Interviewer: What surface of the target does the binder cover?

Designer: The target is a response regulator from Paracoccus. The binder covers the start of a helix bearing a tyrosine and a tryptophan, along with the surrounding loops.

Interviewer: The target sequence is: MMYRIMIVEDEYWTAMHLANEARDRRAIVLGPISSIEKAVKFLEGPEPPDVAILDIQLRFDEVFPLADMMREARIPFIFATGYEPEDLPERFSDVPHFVKPFMGGECIEAVLDLAAAKRAAE

The starting design, a 91-residue minibinder, is: MSEAVKEFMRLAEELGFEYVEDPDLNEVYGSPHYAYERKIKDKSLAVIYDEKHDLVDIELATSKGYMKIASGPIKKAMKIAEEAIKKIEAE

The two are predicted to dock like this:
Amino acid sequence: MMYRIMIVEDEYWTAMHLANEARDRRAIVLGPISSIEKAVKFLEGPEPPDVAILDIQLRFDEVFPLADMMREARIPFIFATGYEPEDLPERFSDVPHFVKPFMGGECIEAVLDLAAAKRAAE
Amino acid sequence: MSEAVKEFMRLAEELGFEYVEDPDLNEVYGSPHYAYERKIKDKSLAVIYDEKHDLVDIELATSKGYMKIASGPIKKAMKIAEEAIKKIEAE
Repeated sequence: MMYRIMIVEDEYWTAMHLANEARDRRAIVLGPISSIEKAVKFLEGPEPPDVAILDIQLRFDEVFPLADMMREARIPFIFATGYEPEDLPERFSDVPHFVKPFMGGECIEAVLDLAAAKRAAE
Repeated sequence: MSEAVKEFMRLAEELGFEYVEDPDLNEVYGSPHYAYERKIKDKSLAVIYDEKHDLVDIELATSKGYMKIASGPIKKAMKIAEEAIKKIEAE
């Protein structure tokens, strides 16, 4: 069974590149999506993600409430961040992050490792 | 098609960008978006017009990855895109 990766990202090329890298590694992509509302629908749906990549710098939404929901659902995730570091709430200090520009393949491999580690611990 | 979208497309085509036919683009964003891309040497640029918010994003692809380098109204953003093309061509 393939891992289901949710990609929440509003930068076009970054979103498409991450999706392609995920598909090349035989993952199922949920998205890319640019809105928290659509992300919540995936979480509440019949086939939720195994892991997610969350862009901290969404232009029109706040990602941290979504991250709180994913933590409560025990779905692992990583953050993507912009060129300059931003203050990250301390409750997420243990969450891995990638600083743009980053290679999409490395990001996808990291998130798949996170999903595999969670599945192994279950 | 709005006059703003026509202006964006004209400017993108004048700068040698090629239209990206992606039927899922508007679904990803939930509103009309128009994307063009151009490869220059070992780098690529994309210009993406968000009709709802009247903004163009400029994204750069290099061997180090992808990043947004600017965002703004059509005329300002497309001038920045032209300058980026010239900078890459001069490398």

What kind of evidence do we have?

Designer: All structures and binding outcomes here are computed, not measured.

Interviewer: With the starting design as the current lead, does glutamine in place of the binder's Tyr66 improve, impair or maintain binding?

Designer: It likely impairs it. Tyr66, on the fourth strand, lies against the target's Trp13 and His17 and hydrogen-bonds to that histidine. With glutamine, the complex cannot be modelled reliably. Glutamine can still form hydrogen bonds, so the missing ring may be what matters.

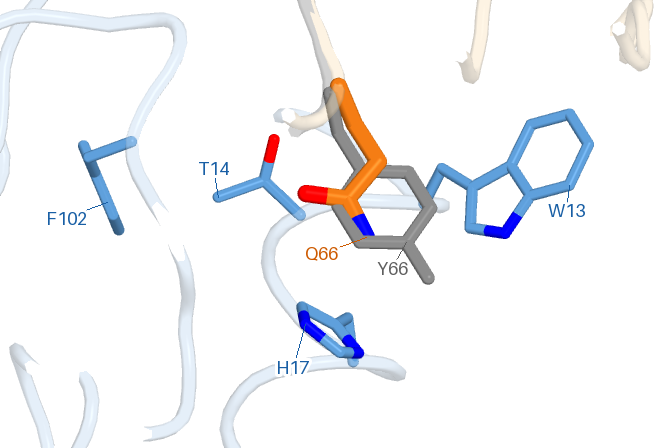
Glutamine in place of Tyr66 near the target's Trp13, Thr14, His17 and Phe102, with the old side chain gray, the new one orange and target residues blue. In every panel, a dashed line is a polar contact in that particular model; a bond that most other predictions lack is treated as absent in the text.

Interviewer: How would you characterise glutamate in place of Asp24, valine in place of Tyr66 and lysine in place of Pro73, together?

Designer: Impaired binding is predicted. The binder's position becomes uncertain. Asp24, in the second helix, and Pro73, in a loop, have no consistent target contact to lose. That casts suspicion on valine, too short to replace a ring, though the changes are not separated.

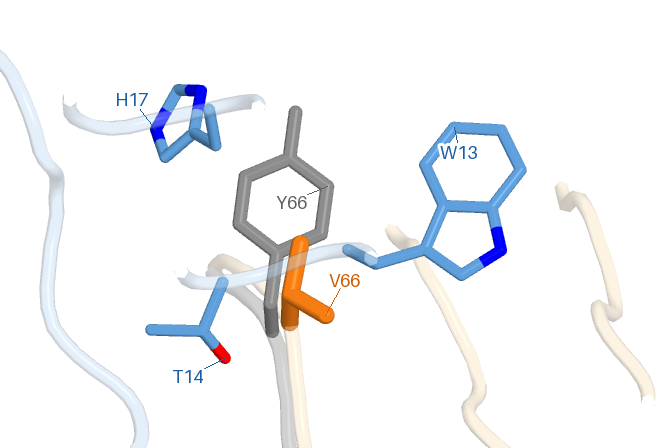
Valine in place of Tyr66, with the target's Trp13, Thr14 and His17.

Interviewer: Is phenylalanine in place of Ser63 likely to be harmful?

Designer: Yes, likely harmful. This loop serine only grazes the target's Met103, and with phenylalanine no dependable binding arrangement emerges. The loop may not accommodate a bulky ring, but so faint a contact explains little.

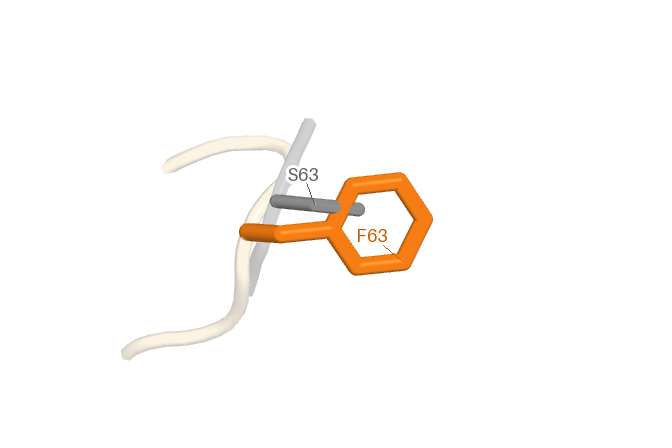
Phenylalanine in place of Ser63, with no target residue near enough to draw.

Interviewer: What is your estimate for phenylalanine in place of Val28?

Designer: It likely improves binding. Val28, in the second helix, offers a backbone hydrogen bond to the target's Ser34. Phenylalanine keeps it and nestles among the target's Asp10, Glu11, Tyr12, Ala15, Pro32 and Ser34, apparently filling a hollow that valine cannot reach.

Elsewhere, the binder's Lys64 gains a backbone hydrogen bond with the target's Met103, while its Glu27 and Tyr29 lose their bonds to the target's Lys38 and Asp10, respectively. This design becomes the current lead.

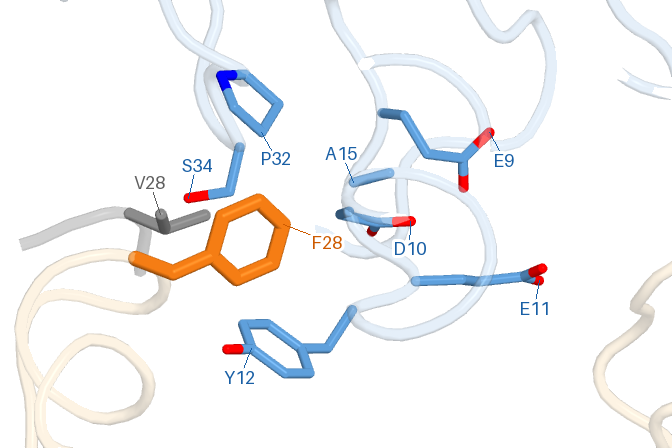
Phenylalanine in place of Val28, among the target's Asp10, Glu11, Tyr12, Ala15, Pro32 and Ser34.

Interviewer: And the outcome with tryptophan in place of Asp57?

Designer: Essentially unchanged binding is predicted. Asp57, on the third strand, forms a salt bridge with the target's Arg59. Tryptophan instead rests against Arg59 and neighbouring Phe60, and the binder's Tyr29 picks up a hydrogen bond to that arginine. The new contacts seem to offset the lost charge pair. The lead keeps aspartate.

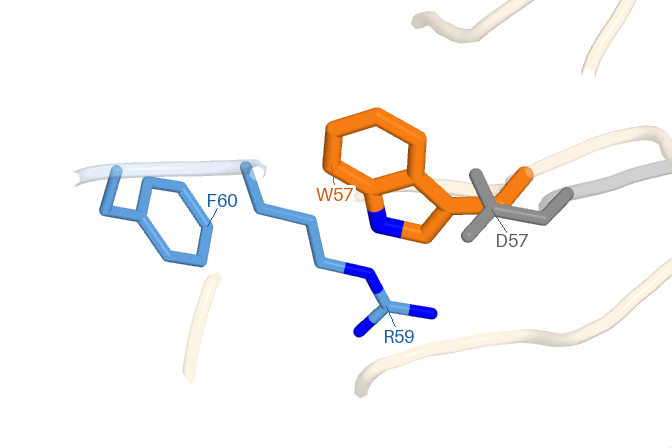
Tryptophan in place of Asp57, beside the target's Arg59 and Phe60.

Interviewer: Is there harm in combining phenylalanine in place of Glu37, proline in place of Asp50 and leucine in place of Met67?

Designer: Yes, probably. In the lead, Glu37 meets the target's Trp13, Asp50 skims its Arg59, and Met67 leans on its Tyr83 and Pro101. After the changes, the model cannot settle on a placement. All three sit on strands, and proline lacks the backbone hydrogen that strands use to pair, but any of them could be responsible.

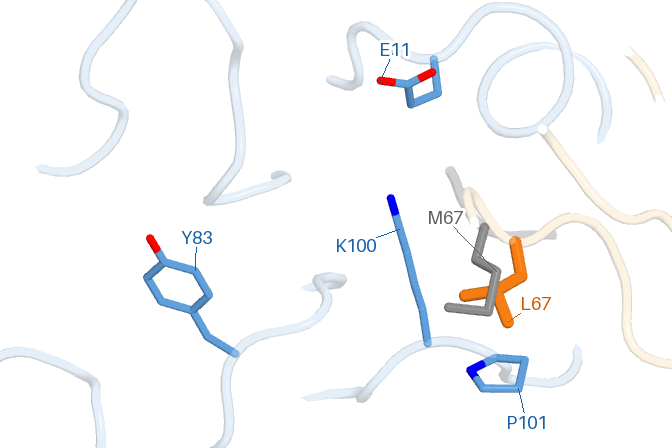
Leucine in place of Met67, with the target's Glu11, Tyr83, Lys100 and Pro101.

Interviewer: Which way does leucine in place of Ile69 move binding?

Designer: It likely maintains it. Neither side chain keeps up a target contact from this spot on the fourth strand, and the two are similar in size and chemistry. Isoleucine stays.

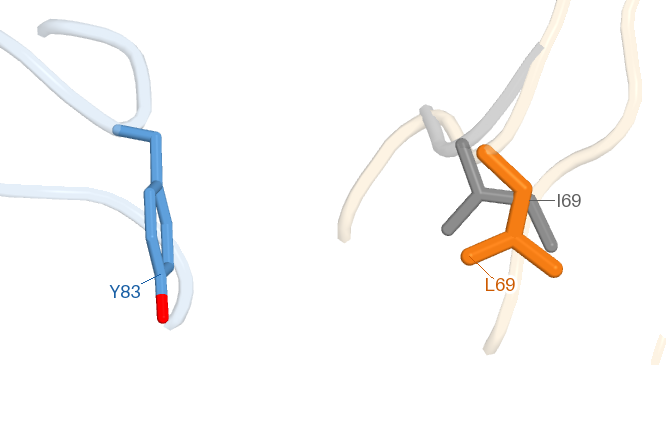
Leucine in place of Ile69, near the target's Tyr83.

Interviewer: Characterise arginine in place of Asp24, isoleucine in place of Tyr29 and asparagine in place of Tyr66.

Designer: Severely impaired binding is predicted. In the lead, Asp24 brushes the target's Tyr12, while Tyr29 presses against that residue and hydrogen-bonds to its backbone. Tyr66 covers the target's Trp13, Thr14 and His17. The new design has no trustworthy modelled fit. Losing both rings is a plausible cause, though the blame cannot be divided.

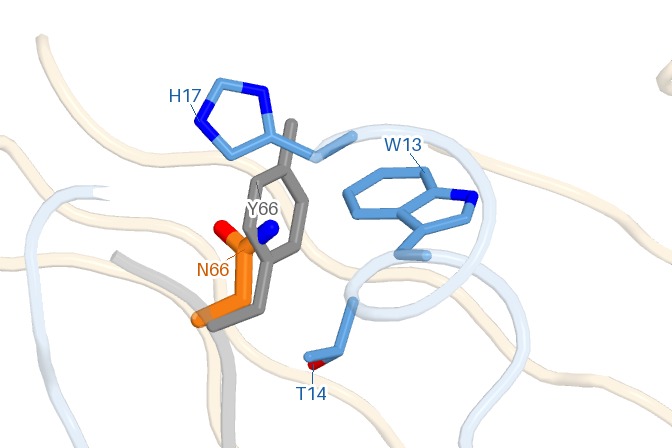
Asparagine in place of Tyr66, with the target's Trp13, Thr14 and His17.

Interviewer: Would tyrosine in place of Lys68 be harmful?

Designer: Yes, likely harmful. Lys68, on the fourth strand, lies along the target's Glu11, but also near its like-charged Arg59. Tyrosine removes that repulsion, keeps the Glu11 contact and adds a backbone hydrogen bond to the target's Tyr83, so the contacts don't explain the decline. Perhaps a positive charge beside Glu11 is useful.

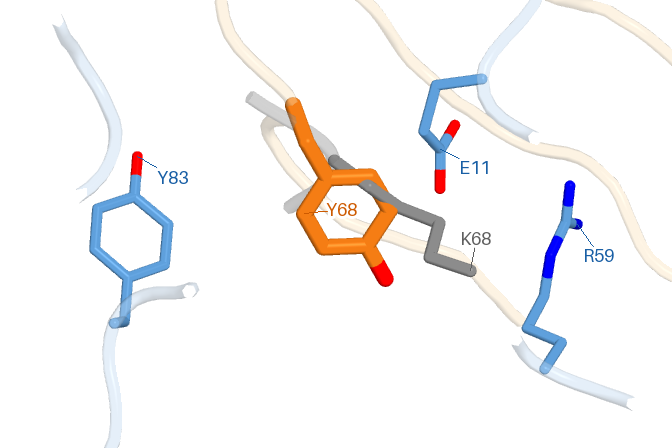
Tyrosine in place of Lys68, with the target's Glu11, Arg59 and Tyr83.

Interviewer: What do you expect from histidine in place of Phe28?

Designer: It likely impairs binding. Histidine retains much of phenylalanine's footprint and adds hydrogen bonds to the backbone of the target's Glu9 and Asp10, but loses touch with Glu11 and Ala15. The binder's Lys64 also loses its bond to the target's Met103. I infer that a larger, nonpolar ring is worth more in this hollow than extra hydrogen bonds.

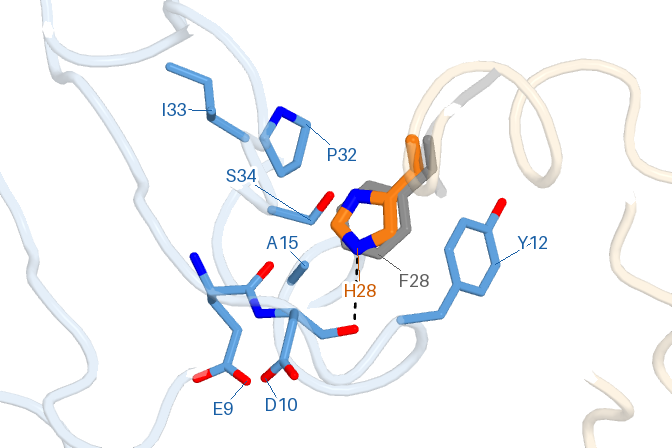
Histidine in place of Phe28, among the target's Glu9, Asp10, Tyr12, Ala15, Pro32 and Ser34.

Interviewer: How does leucine in place of Glu27 fare?

Designer: Predicted binding is about the same. Either side chain, on the second helix, only just reaches the target's Lys38, so the charge probably contributes little. The change is not kept.

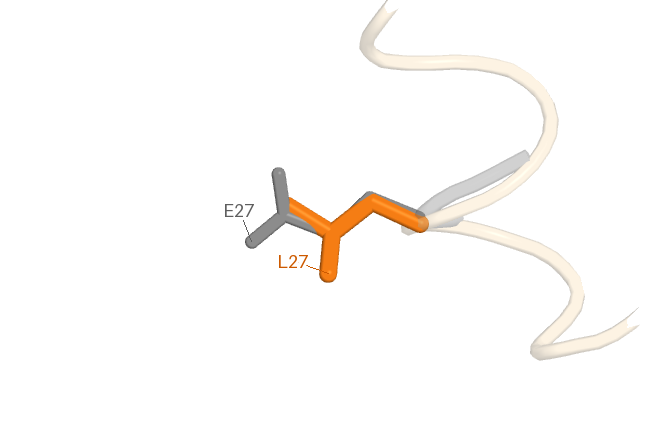
Leucine in place of Glu27, with no target residue within drawing range.

Interviewer: Are phenylalanine in place of Tyr29, arginine in place of Lys64 and serine in place of Met67 harmful together?

Designer: No, likely neutral. Phe29 stays against the target's Tyr12 but has no hydroxyl to bond with its backbone. Arg64 loses lysine's bond to the target's Met103 and only skirts Pro101 through Met103. Ser67 keeps contact with the target's Pro101 but not Tyr83. Meanwhile, the binder's Glu27 regains its bond to the target's Lys38. The lost contacts seem dispensable, unless the effects cancel. The current lead stands.

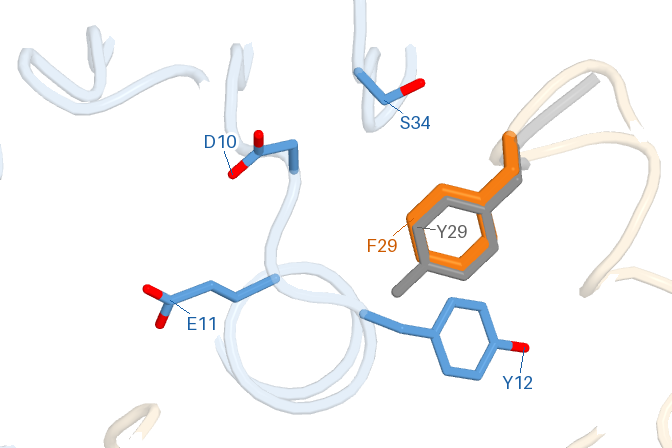
Phenylalanine in place of Tyr29, with the target's Asp10, Glu11, Tyr12 and Ser34.

Interviewer: Estimate the effect of arginine in place of Leu25.

Designer: It likely impairs binding. From the second helix, leucine sits snugly against the target's Tyr12, whereas arginine hardly reaches it. That ring appears to prefer a compact, nonpolar partner to a long, charged one.

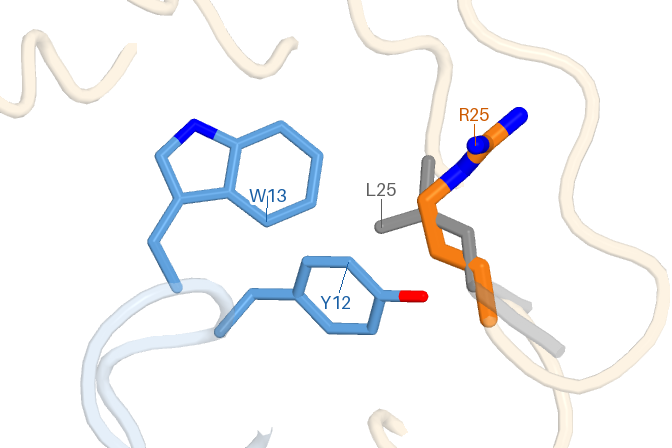
Arginine in place of Leu25, beside the target's Tyr12 and Trp13.

Interviewer: What is the outcome of valine in place of Leu55?

Designer: Little change is predicted. Both make only glancing contact with the target's Arg59 from the third strand, so shortening the side chain presumably costs little. Leucine remains.

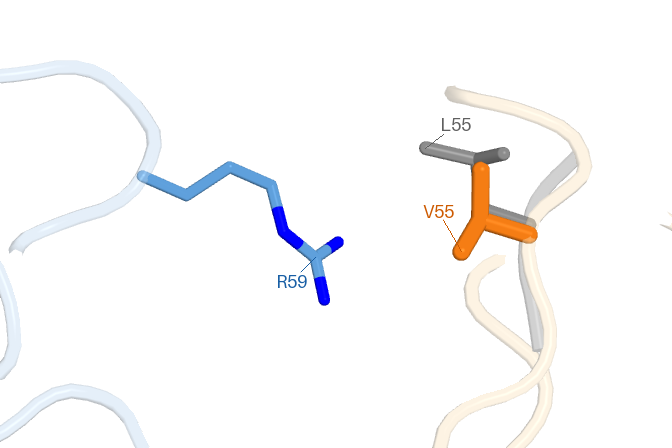
Valine in place of Leu55, near the target's Arg59.

Interviewer: Is it harmful to have phenylalanine in place of Tyr29, methionine in place of Ala35 and phenylalanine in place of Tyr66?

Designer: No, likely very beneficial. Phe29 still meets the target's Tyr12, without the hydrogen bond, and Phe66 still covers its Trp13, Thr14 and His17. On the first strand, Ala35 scarcely reaches Trp13, but methionine contacts both Tyr12 and Trp13. Elsewhere, the binder's Leu55 closes up to the target's Arg59, and its Lys68 gains a backbone hydrogen bond to the target's Glu11.

Fuller nonpolar coverage of Tyr12 and Trp13 could explain the gain, but no change is tested alone. All three carry forward into the new lead.

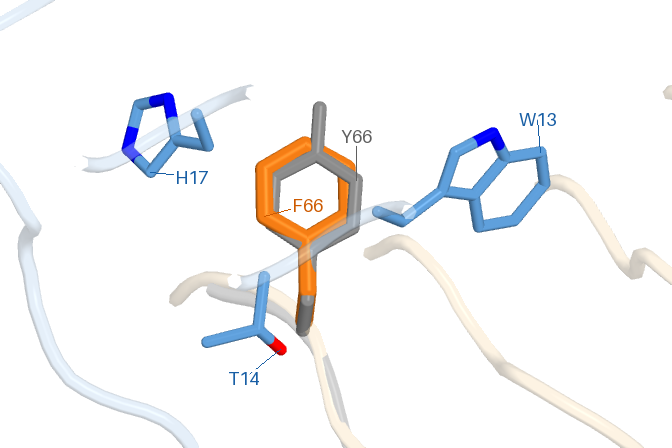
Phenylalanine in place of Tyr66, with the target's Trp13, Thr14 and His17.

Interviewer: Does arginine in place of Phe28 improve, impair or maintain binding?

Designer: It likely impairs it severely. In the current lead, phenylalanine touches the target's Asp10, Tyr12, Ala15, Met16, Pro32 and Ser34. Arginine retains only Pro32 and loses the backbone bond to Ser34. The binder's Asp50 also loses a salt bridge to the target's Arg59, and Lys68 its bond to the target's Glu11. Despite the acidic residues nearby, this hollow seems ill suited to a flexible, charged side chain.

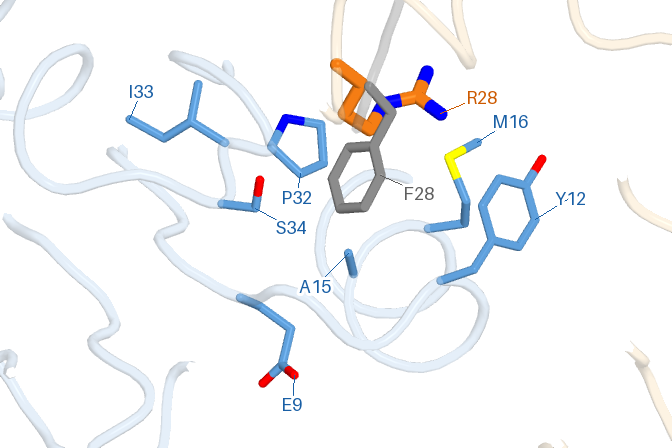
Arginine in place of Phe28, among the target's Glu9, Tyr12, Ala15, Met16, Pro32 and Ser34.

Interviewer: Which design is best overall?

Designer: The one with Phe28, Phe29, Met35 and Phe66. It has a confidently modelled interface and is predicted to bind far better than the start. Its sequence is: MSEAVKEFMRLAEELGFEYVEDPDLNEFFGSPHYMYERKIKDKSLAVIYDEKHDLVDIELATSKGFMKIASGPIKKAMKIAEEAIKKIEAE

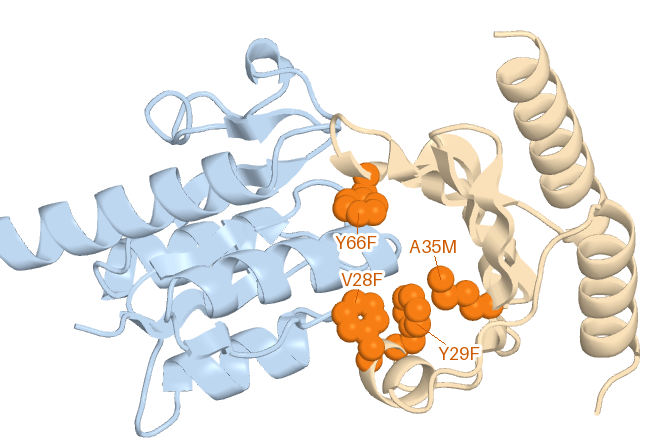
The whole final complex, with the target pale blue, the binder pale orange and side chains that differ from the start as orange spheres.

Interviewer: So what does this target want from a binder?

Designer: The predictions favor nonpolar coverage of the target's Tyr12 and Trp13. On the binder, that means Leu25 and a ring at position 29 against Tyr12, Met35 spanning both, and a ring at position 66 over Trp13 and His17. The clearest preference is at position 28, where phenylalanine outperforms valine, histidine and arginine in the hollow by the target's Ala15 and Pro32.

Around that core, the binder's Glu59 hydrogen-bonds to the backbone of Tyr12 and Trp13, although no design tests it. Lysine is favored over tyrosine at position 68, beside the target's Glu11. Binder Asp50 and Asp57 pair with the target's Arg59, though tryptophan serves about as well at 57. Positions 27, 55 and 69 tolerate the substitutions tried.

The predictions argue against arginine at binder positions 25 and 28, phenylalanine at 63 and giving up the ring at 66.